# Fitting a helical minibinder to ribosomal protein uL16

The target was large ribosomal subunit protein uL16: MLMPKRVKYRKQQRGHNRGMAHRGNTVAFGEYGLMAIEATWMTSRQIEAARRAISHHVKRGGKIWIRIFPDKPVTAKPAETRMGSGKGAVDHYVAVIKPGRILFELAGVRPEIAHEALERAAQKLPIKCKIVAREDLEGAA

The starting design was an 87-residue minibinder: GLEELEKALRKLFERAVGRMSVAEFRKGLRKELEKAGLLSKKDVAAVVEQMGHAYKELRFSDDKDDAVETLVQLAMAKVRQLIEASQ

This is the structural model for those sequences.
């Protein structure tokens, strides 16, 4: 039988998705951000869905930043059936997300609107998220 | 700088979505990234390769304006990531 897609070969996934985010863990561009609380591999479709949720809620108000990029290729077929040339048959890409990573940022809307928009984005994602504010805008050290 | 690049990419992606082939998109993106001079040749190639896949997924979106902005923000996220990694 066909092996499950790529999640079953030896140590790969567990070793690459542990620990806390070392980069992109603070709000840098906007006033509010959506922070991952759990680890996941986030798909391009999830990123787009979340961004659209924010954009539609604020109705072209404010500005949205994406802080992540789906740069890890995922293949459609088990490795055993791809004995020839390398990994040319990419099925999709994922972003490797660690706890503490800022996913999206938002500025230029009222705080209550920002919270609602970012909550709607979180609903599109497979992990728990937390809304955070830029510390230097709040006067926190 | 980054602001100039973002503006240039938005103009390119507005022309591209729904019109350019993936090959045409990659060629245009490479030219804009090289013109900006913010990334090494290796890093330009990486952005072009990965953005080509994102473009392939979004080029026929039923919401062109949203697709354009998503692509712009994805490209800028990758560019910023690469610049940060080089520091």
């Amino acid at each position: 039988m066909l092996m499950p897609k790529r999640v079953k070969y030896r140590k790969q996934q567990r070793g690459h998705n542990r620990g806390m985010a070392h980069r992109g863990n603070t709000v840098a561009f906007g006033e509010y951000g959506l922070m991952a609380i759990e680890a996941t591999w986030m798909t391009s479709r999830q990123i787009e869905a979340a961004r659209r949720a924010i954009s539609h809620h604020v109705k072209r108000g404010g500005k949205i930043w994406i802080r992540i990029f789906p740069d890890k290729p995922v293949t459609a077929k088990p490795a055993e059936t791809r004995m020839g040339s390398g990994k040319g048959a990419v099925d999709h890409y994922v972003a490797v997300i660690k706890p503490g990573r800022i996913l999206f940022e938002l500025a230029g809307v009222r705080p209550e609107i920002a919270h609602e928009a970012l909550e709607r984005a979180a609903q599109k994602l497979p992990i728990k998220c937390k809304i955070v504010a830029r510390e230097d805008l709040e006067g926190a050290a | 700088g980054l602001e100039e690049l973002e503006k240039a990419l938005r103009k390119l992606f507005e022309r591209a979505v729904g019109r350019m082939s993936v090959a045409e998109f990659r060629k245009g993106l490479r030219k804009e990234l090289e013109k900006a001079g913010l990334l090494s040749k290796k890093d330009v190639a990486a952005v072009v390769e990965q953005m080509g896949h994102a473009y392939k997924e979004l080029r026929f979106s039923d919401d062109k304006d949203d697709a354009v902005e998503t692509l712009v923000q994805l490209a800028m996220a990758k560019v910023r990531q690469l610049i940060e990694a080089s520091q």

The site on the target combined a charged helix, carrying Glu48, Arg51 and Arg52, with neighbouring strands and loops that presented Ile66, Phe69, Asp71 and Tyr93. The binder met it mainly through its third and fourth helices and the loop between them.

All structures and binding effects here were model predictions, and experiments might show something different. Each mutant carried one substitution and was compared with the baseline, meaning the best design up to that point.

## The hydrophobic patch at the target's Ile66 and Phe69

The first mutant was Leu74Val, on helix 4, where the leucine had rested against the target's Ile66 and Phe69. Within the binder, this change decreased the predicted affinity for the target. Valine kept both partners and added the target's Pro70, while the binder's Glu57 gained a backbone hydrogen bond to the target's Arg45. The contacts alone did not explain the drop, but valine is shorter than leucine and less comfortable in a helix, so it may have filled the space less well.

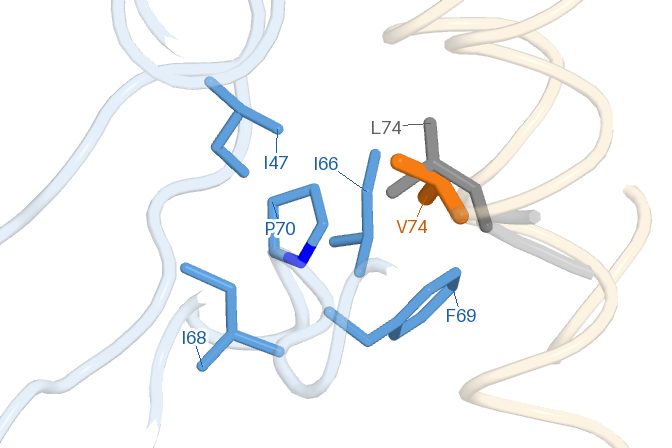
Leu74Val beside the target's Ile47, Ile66, Ile68, Phe69 and Pro70, with the old side chain in gray, the new one in orange and target residues in blue. In every panel, a dashed line is a polar contact in that particular model; the description keeps to bonds found in a majority of the models.

Leu74Trp put a large aromatic ring in place of the same leucine, next to the target's Ile66 and Phe69. For this mutant, predicted binding was much lower. Tryptophan kept Phe69 and reached the target's Ser44, Glu48 and Pro70, but the whole binder shifted. Its Ala77 now met Ile66, while its Met51, His53 and Leu58 lost their contacts with the target's Phe69, Tyr93 and Glu48, respectively. The ring was probably too big, levering helix 3 out of place.

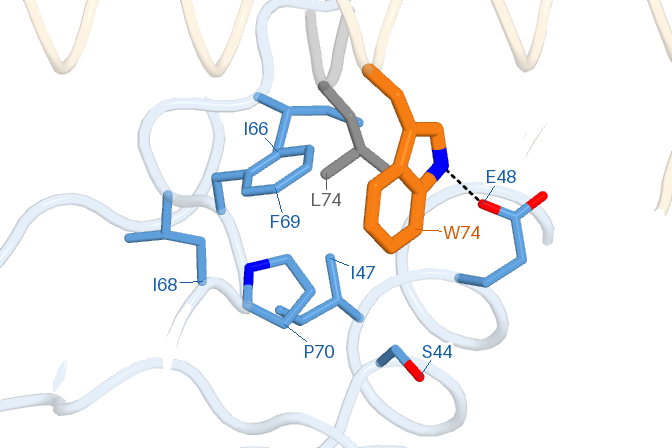
Leu74Trp with the target's Ser44, Ile47, Glu48, Ile66, Ile68, Phe69 and Pro70.

## The charged target helix and the surface around Asp71

Leu58Tyr changed a helix 3 residue that had leaned on the target's Glu48. Benchmarked against the baseline, this mutant ranked far lower for predicted binding. It could not be placed reliably on the target, so there were no new contacts to interpret. One possibility was that a long, rigid tyrosine did not fit where leucine had.

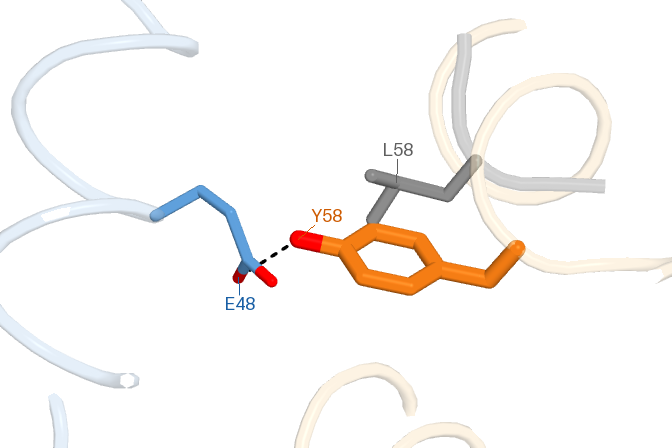
Leu58Tyr and the target's Glu48.

Asp66Ala removed a carboxylate from helix 4. The aspartate had formed salt bridges with the target's Arg51 and Arg52, and it also sat near the like-charged Glu48. The substitution rendered the binder more potent at binding in the model. Alanine simply nestled against Arg52. Relief from the repulsion with Glu48, together with alanine's strong preference for helices, probably outweighed the lost salt bridges. Asp66Ala became part of the baseline.

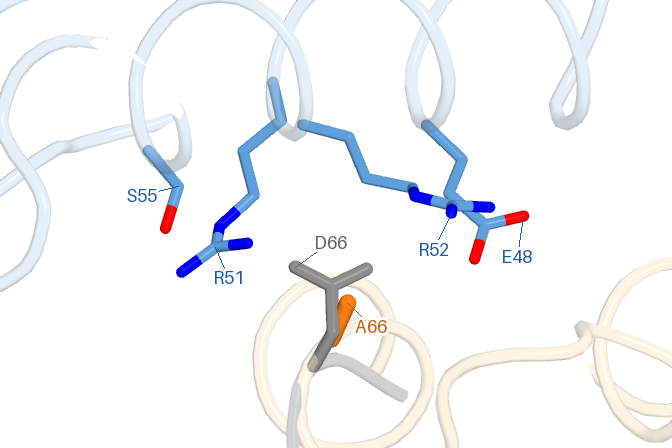
Asp66Ala among the target's Glu48, Arg51, Arg52 and Ser55.

Further along helix 4, Lys78Leu replaced a lysine that had lain against the target's Phe69 and formed a salt bridge with its Asp71. With this substitution made, predicted binding went down sharply, and no dependable bound arrangement emerged. Leucine could supply a greasy surface for Phe69, but it had neither the reach nor the positive charge to pair with Asp71, which was the likely problem.

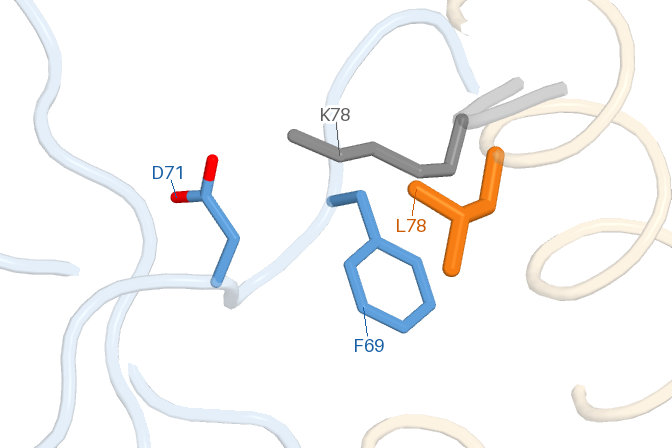
Lys78Leu with the target's Phe69 and Asp71.

Asp62Pro fell in the binder's loop between helices 3 and 4, where the aspartate had formed a salt bridge with the target's Arg52. Basically, it pushed predicted binding downward. Proline made no lasting contact with the target. It also restricts the backbone and lacks an amide hydrogen, so the cost may have come from an altered loop shape rather than from the missing charge.

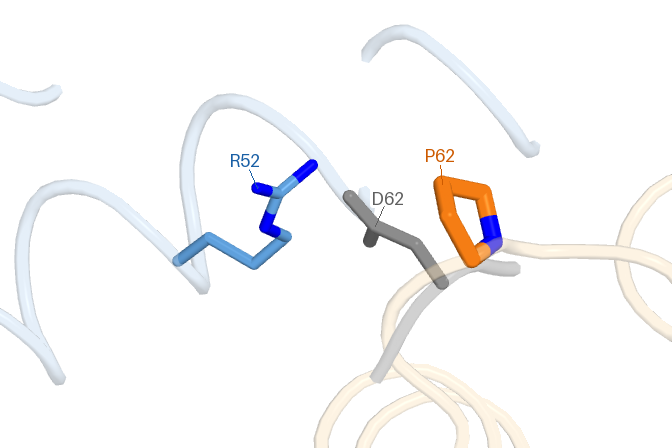
Asp62Pro and the target's Arg52.

Gln50Trp enlarged a helix 3 residue that had touched the target's Phe69, Asp71 and Tyr93. Within the binder, this change greatly decreased the predicted affinity, and the model found no convincing placement for the mutant. Aromatic neighbours can make tryptophan look attractive, but the slim, flexible glutamine probably occupied a gap too narrow for it.

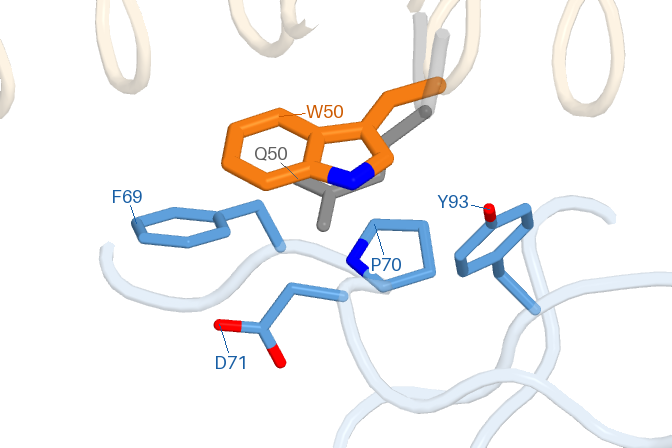
Gln50Trp with the target's Phe69, Pro70, Asp71 and Tyr93.

## Opposite the target's Glu48, Arg51 and Arg52

Ala66Ile altered the recently introduced alanine, which had been touching the target's Arg52. For this mutant, predicted binding was lower. Isoleucine contacted both Arg52 and Glu48. Elsewhere, the binder's Ser61 gained a hydrogen bond to Arg52, and its Gln73 gained one to the backbone of the target's Ile64. These additions did not account for the decline. A branched hydrophobic group may have crowded charged side chains that prefer water, a cost that the small alanine would have avoided.

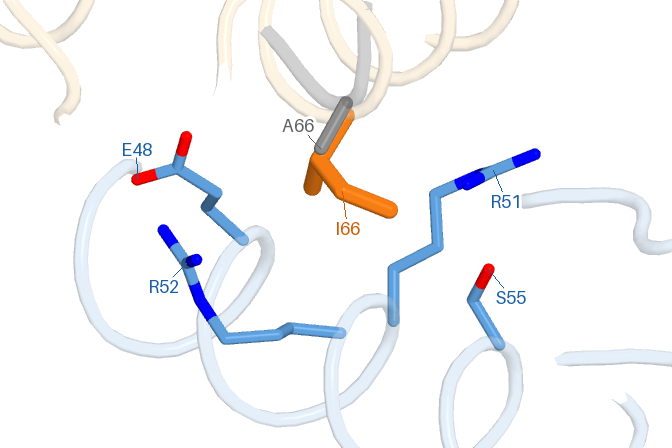
Ala66Ile among the target's Glu48, Arg51, Arg52 and Ser55.

Leu58Ser put a small polar residue where the binder's leucine had rested on the target's Glu48. Benchmarked against the baseline, it ranked lower for predicted binding. Serine only grazed Glu48, and the binder's Ser61 lost its hydrogen bond to that same glutamate. Taken with the tyrosine result, this suggested that the position needed a medium-sized side chain, enough to cover the carbon stem of Glu48 without crowding it.

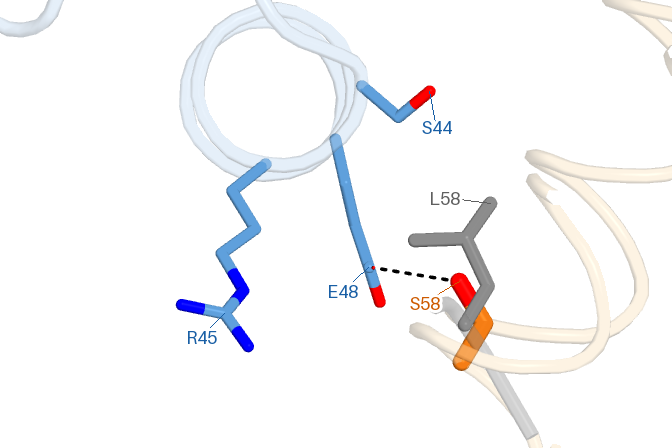
Leu58Ser with the target's Ser44, Arg45 and Glu48.

Thr70Lys introduced a positive charge on helix 4, at a threonine that sat against the target's Glu48 in the baseline. It rendered the binder far less potent at binding in the model, and no trustworthy complex was obtained. Although Glu48 offered an opposite charge, the target's Arg51 was also close. A long lysine may have been both cramped and repelled there.

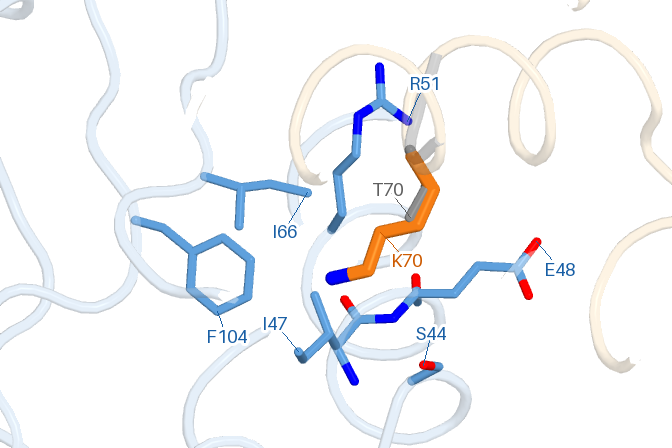
Thr70Lys, laid onto the earlier design's pose, with the target's Ser44, Ile47, Glu48, Arg51, Ile66 and Phe104.

Glu69Asp shortened the neighbouring binder residue, which had lain alongside the target's Arg51. With this substitution made, predicted binding went down. Aspartate kept the contact and even formed a salt bridge with Arg51, so the contacts gave no reason for the loss. Aspartate is a poorer helix former than glutamate, and that may have mattered more than the new ion pair.

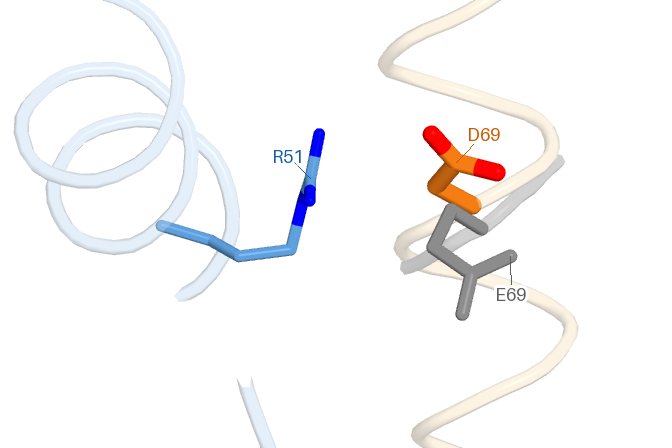
Glu69Asp and the target's Arg51.

## The middle of the binder's third helix

His53Phe exchanged one ring for another at a position that had touched the target's Val90 and Tyr93. Basically, it pushed predicted binding upward. Phenylalanine kept both partners and extended to the target's Asp91 and His92. Its slightly larger, nonpolar ring probably covered this stretch more fully and was easier to take out of water. His53Phe joined Asp66Ala in the baseline.

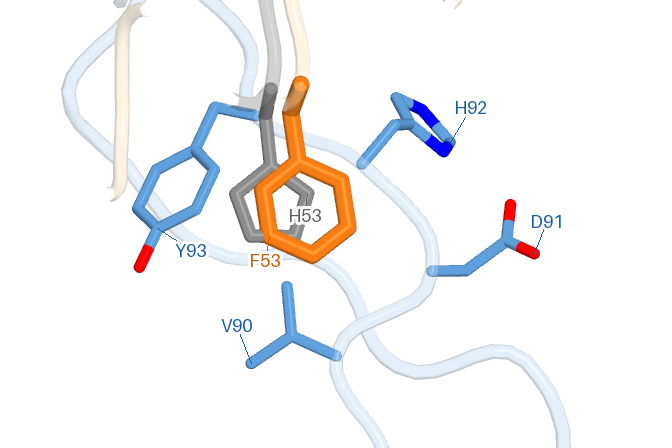
His53Phe against the target's Val90, Asp91, His92 and Tyr93.

Next door, Ala54Pro replaced an alanine that had only brushed the target's Ser44. Within the binder, this change decreased the predicted affinity. Proline touched Ser44 just as lightly, but the binder's Glu49 and Gln50 lost contact with the target's Tyr93, including a hydrogen bond from Glu49. The binder's Arg10 also came near the like-charged Lys63 of the target. Proline interrupts a helix's backbone hydrogen bonds, so it probably distorted the preceding turn.

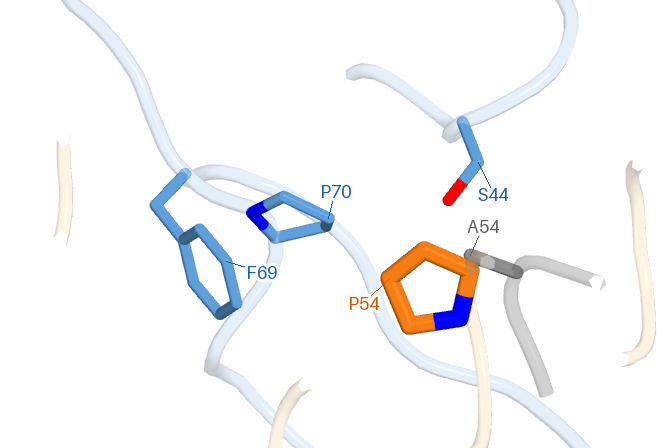
Ala54Pro with the target's Ser44, Phe69 and Pro70.

Phe53Leu swapped in an aliphatic side chain for the ring that had spanned the target's Val90, Asp91, His92 and Tyr93. For this mutant, predicted binding was much lower. Leucine held on to Tyr93 alone. The binder's Glu49 also stopped resting against Tyr93, and its Leu58 lost a contact with the target's Arg45. Hydrophobicity alone was evidently not enough, and the broad, flat face of a ring seemed to be what suited this surface.

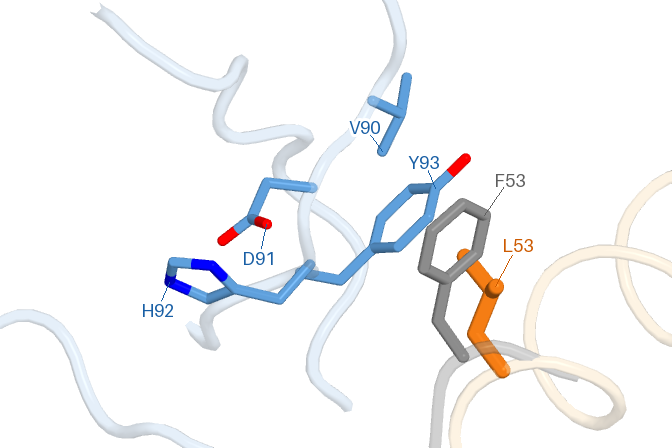
Phe53Leu against the target's Val90, Asp91, His92 and Tyr93.

## The target's Asp71 and the binder's periphery

Lys78Arg kept the positive charge at the binder position that touched the target's Phe69 and paired with its Asp71. Benchmarked against the baseline, it ranked higher for predicted binding. Arginine preserved both interactions and also fitted closely against Asp71, while the binder's Gln81 gained a hydrogen bond to the backbone of the target's Arg67. The flat guanidinium group probably engaged the carboxylate better than lysine's amine, consistent with the poor showing of uncharged leucine here. Lys78Arg was carried forward.

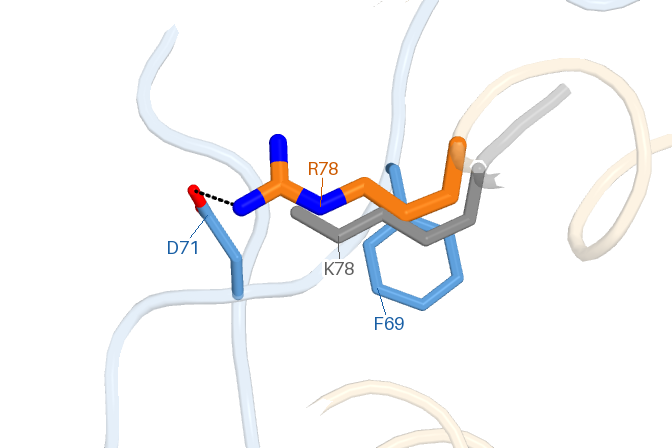
Lys78Arg with the target's Phe69 and Asp71.

Asp62Gln placed a neutral amide at the loop position that had formed a salt bridge with the target's Arg52. In the model, it rendered the binder neither appreciably more nor less potent at binding, and the baseline kept its aspartate. Glutamine found no steady partner, though the binder's Glu57 hydrogen-bonded to the backbone of the target's Ser44, and the backbone of its Ala67 to the target's Glu48. The salt bridge thus appeared dispensable or easily compensated, which pointed to backbone effects as the earlier trouble with proline.

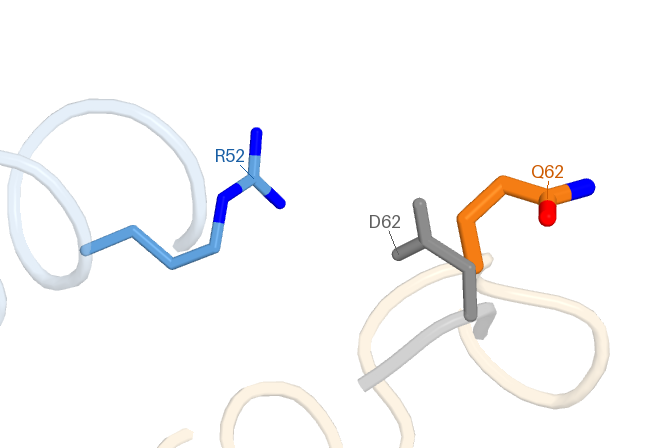
Asp62Gln and the target's Arg52.

Lys41Glu reversed a charge near the start of helix 3, where the lysine had made no persistent contact with the target. With this substitution made, predicted binding essentially stayed put, and the baseline was unchanged. Glutamate did not engage the target either, so the position was probably too remote for its charge to matter.

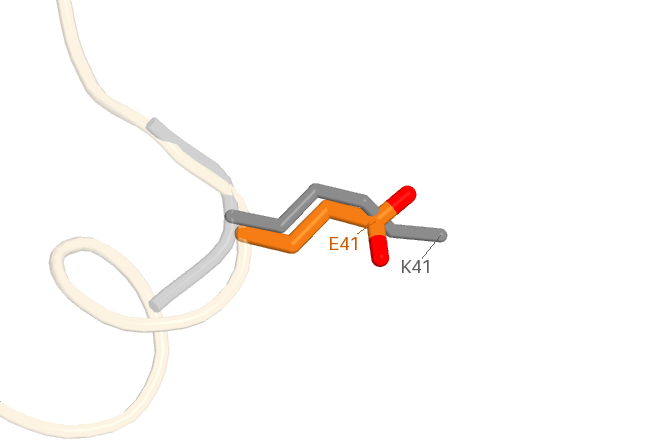
Lys41Glu, with no target residue near enough to be drawn.

## The interface as a whole

The best design was His53Phe + Asp66Ala + Lys78Arg: GLEELEKALRKLFERAVGRMSVAEFRKGLRKELEKAGLLSKKDVAAVVEQMGFAYKELRFSDDKDAAVETLVQLAMARVRQLIEASQ

Its predicted binding was far better than that of the starting design, and its interface was modelled with confidence.

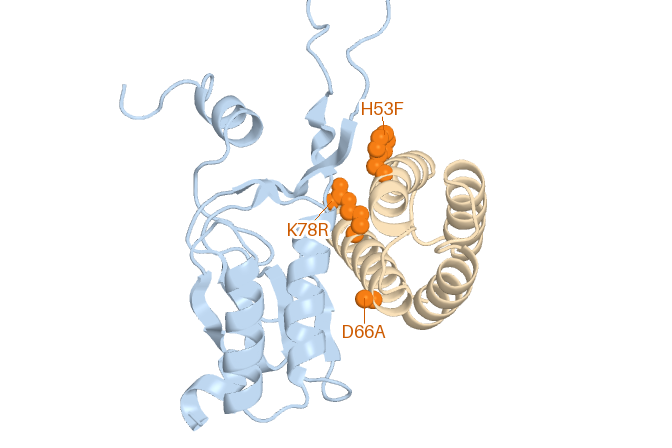
The whole final complex, with the target in pale blue, the binder in pale orange and the side chains that differ from the start as orange spheres.

The predictions favored a binder that surrounded the target's Phe69 with well-fitted side chains. That meant leucine at binder position 74, also reaching the target's Ile47 and Ile66, a slim glutamine at 50, and a long, positive residue at 78 to pair with Asp71, preferably arginine. Over the target's Val90 to Tyr93, they favored an aromatic ring at binder position 53, with phenylalanine the best of those tried.

Facing the target's charged helix, they favored modest size: leucine at binder position 58, alanine at 66 and threonine at 70, with glutamate preferred to aspartate at 69. Charge seemed to matter little at 41 and 62. They disfavored bulky rings at 50, 58 and 74, smaller side chains at 58 and 74, lysine at 70, and proline at 54 or 62. Extra contacts or salt bridges were no guarantee of stronger predicted binding, and side chains that suited both the available space and the binder's own backbone tended to fare best.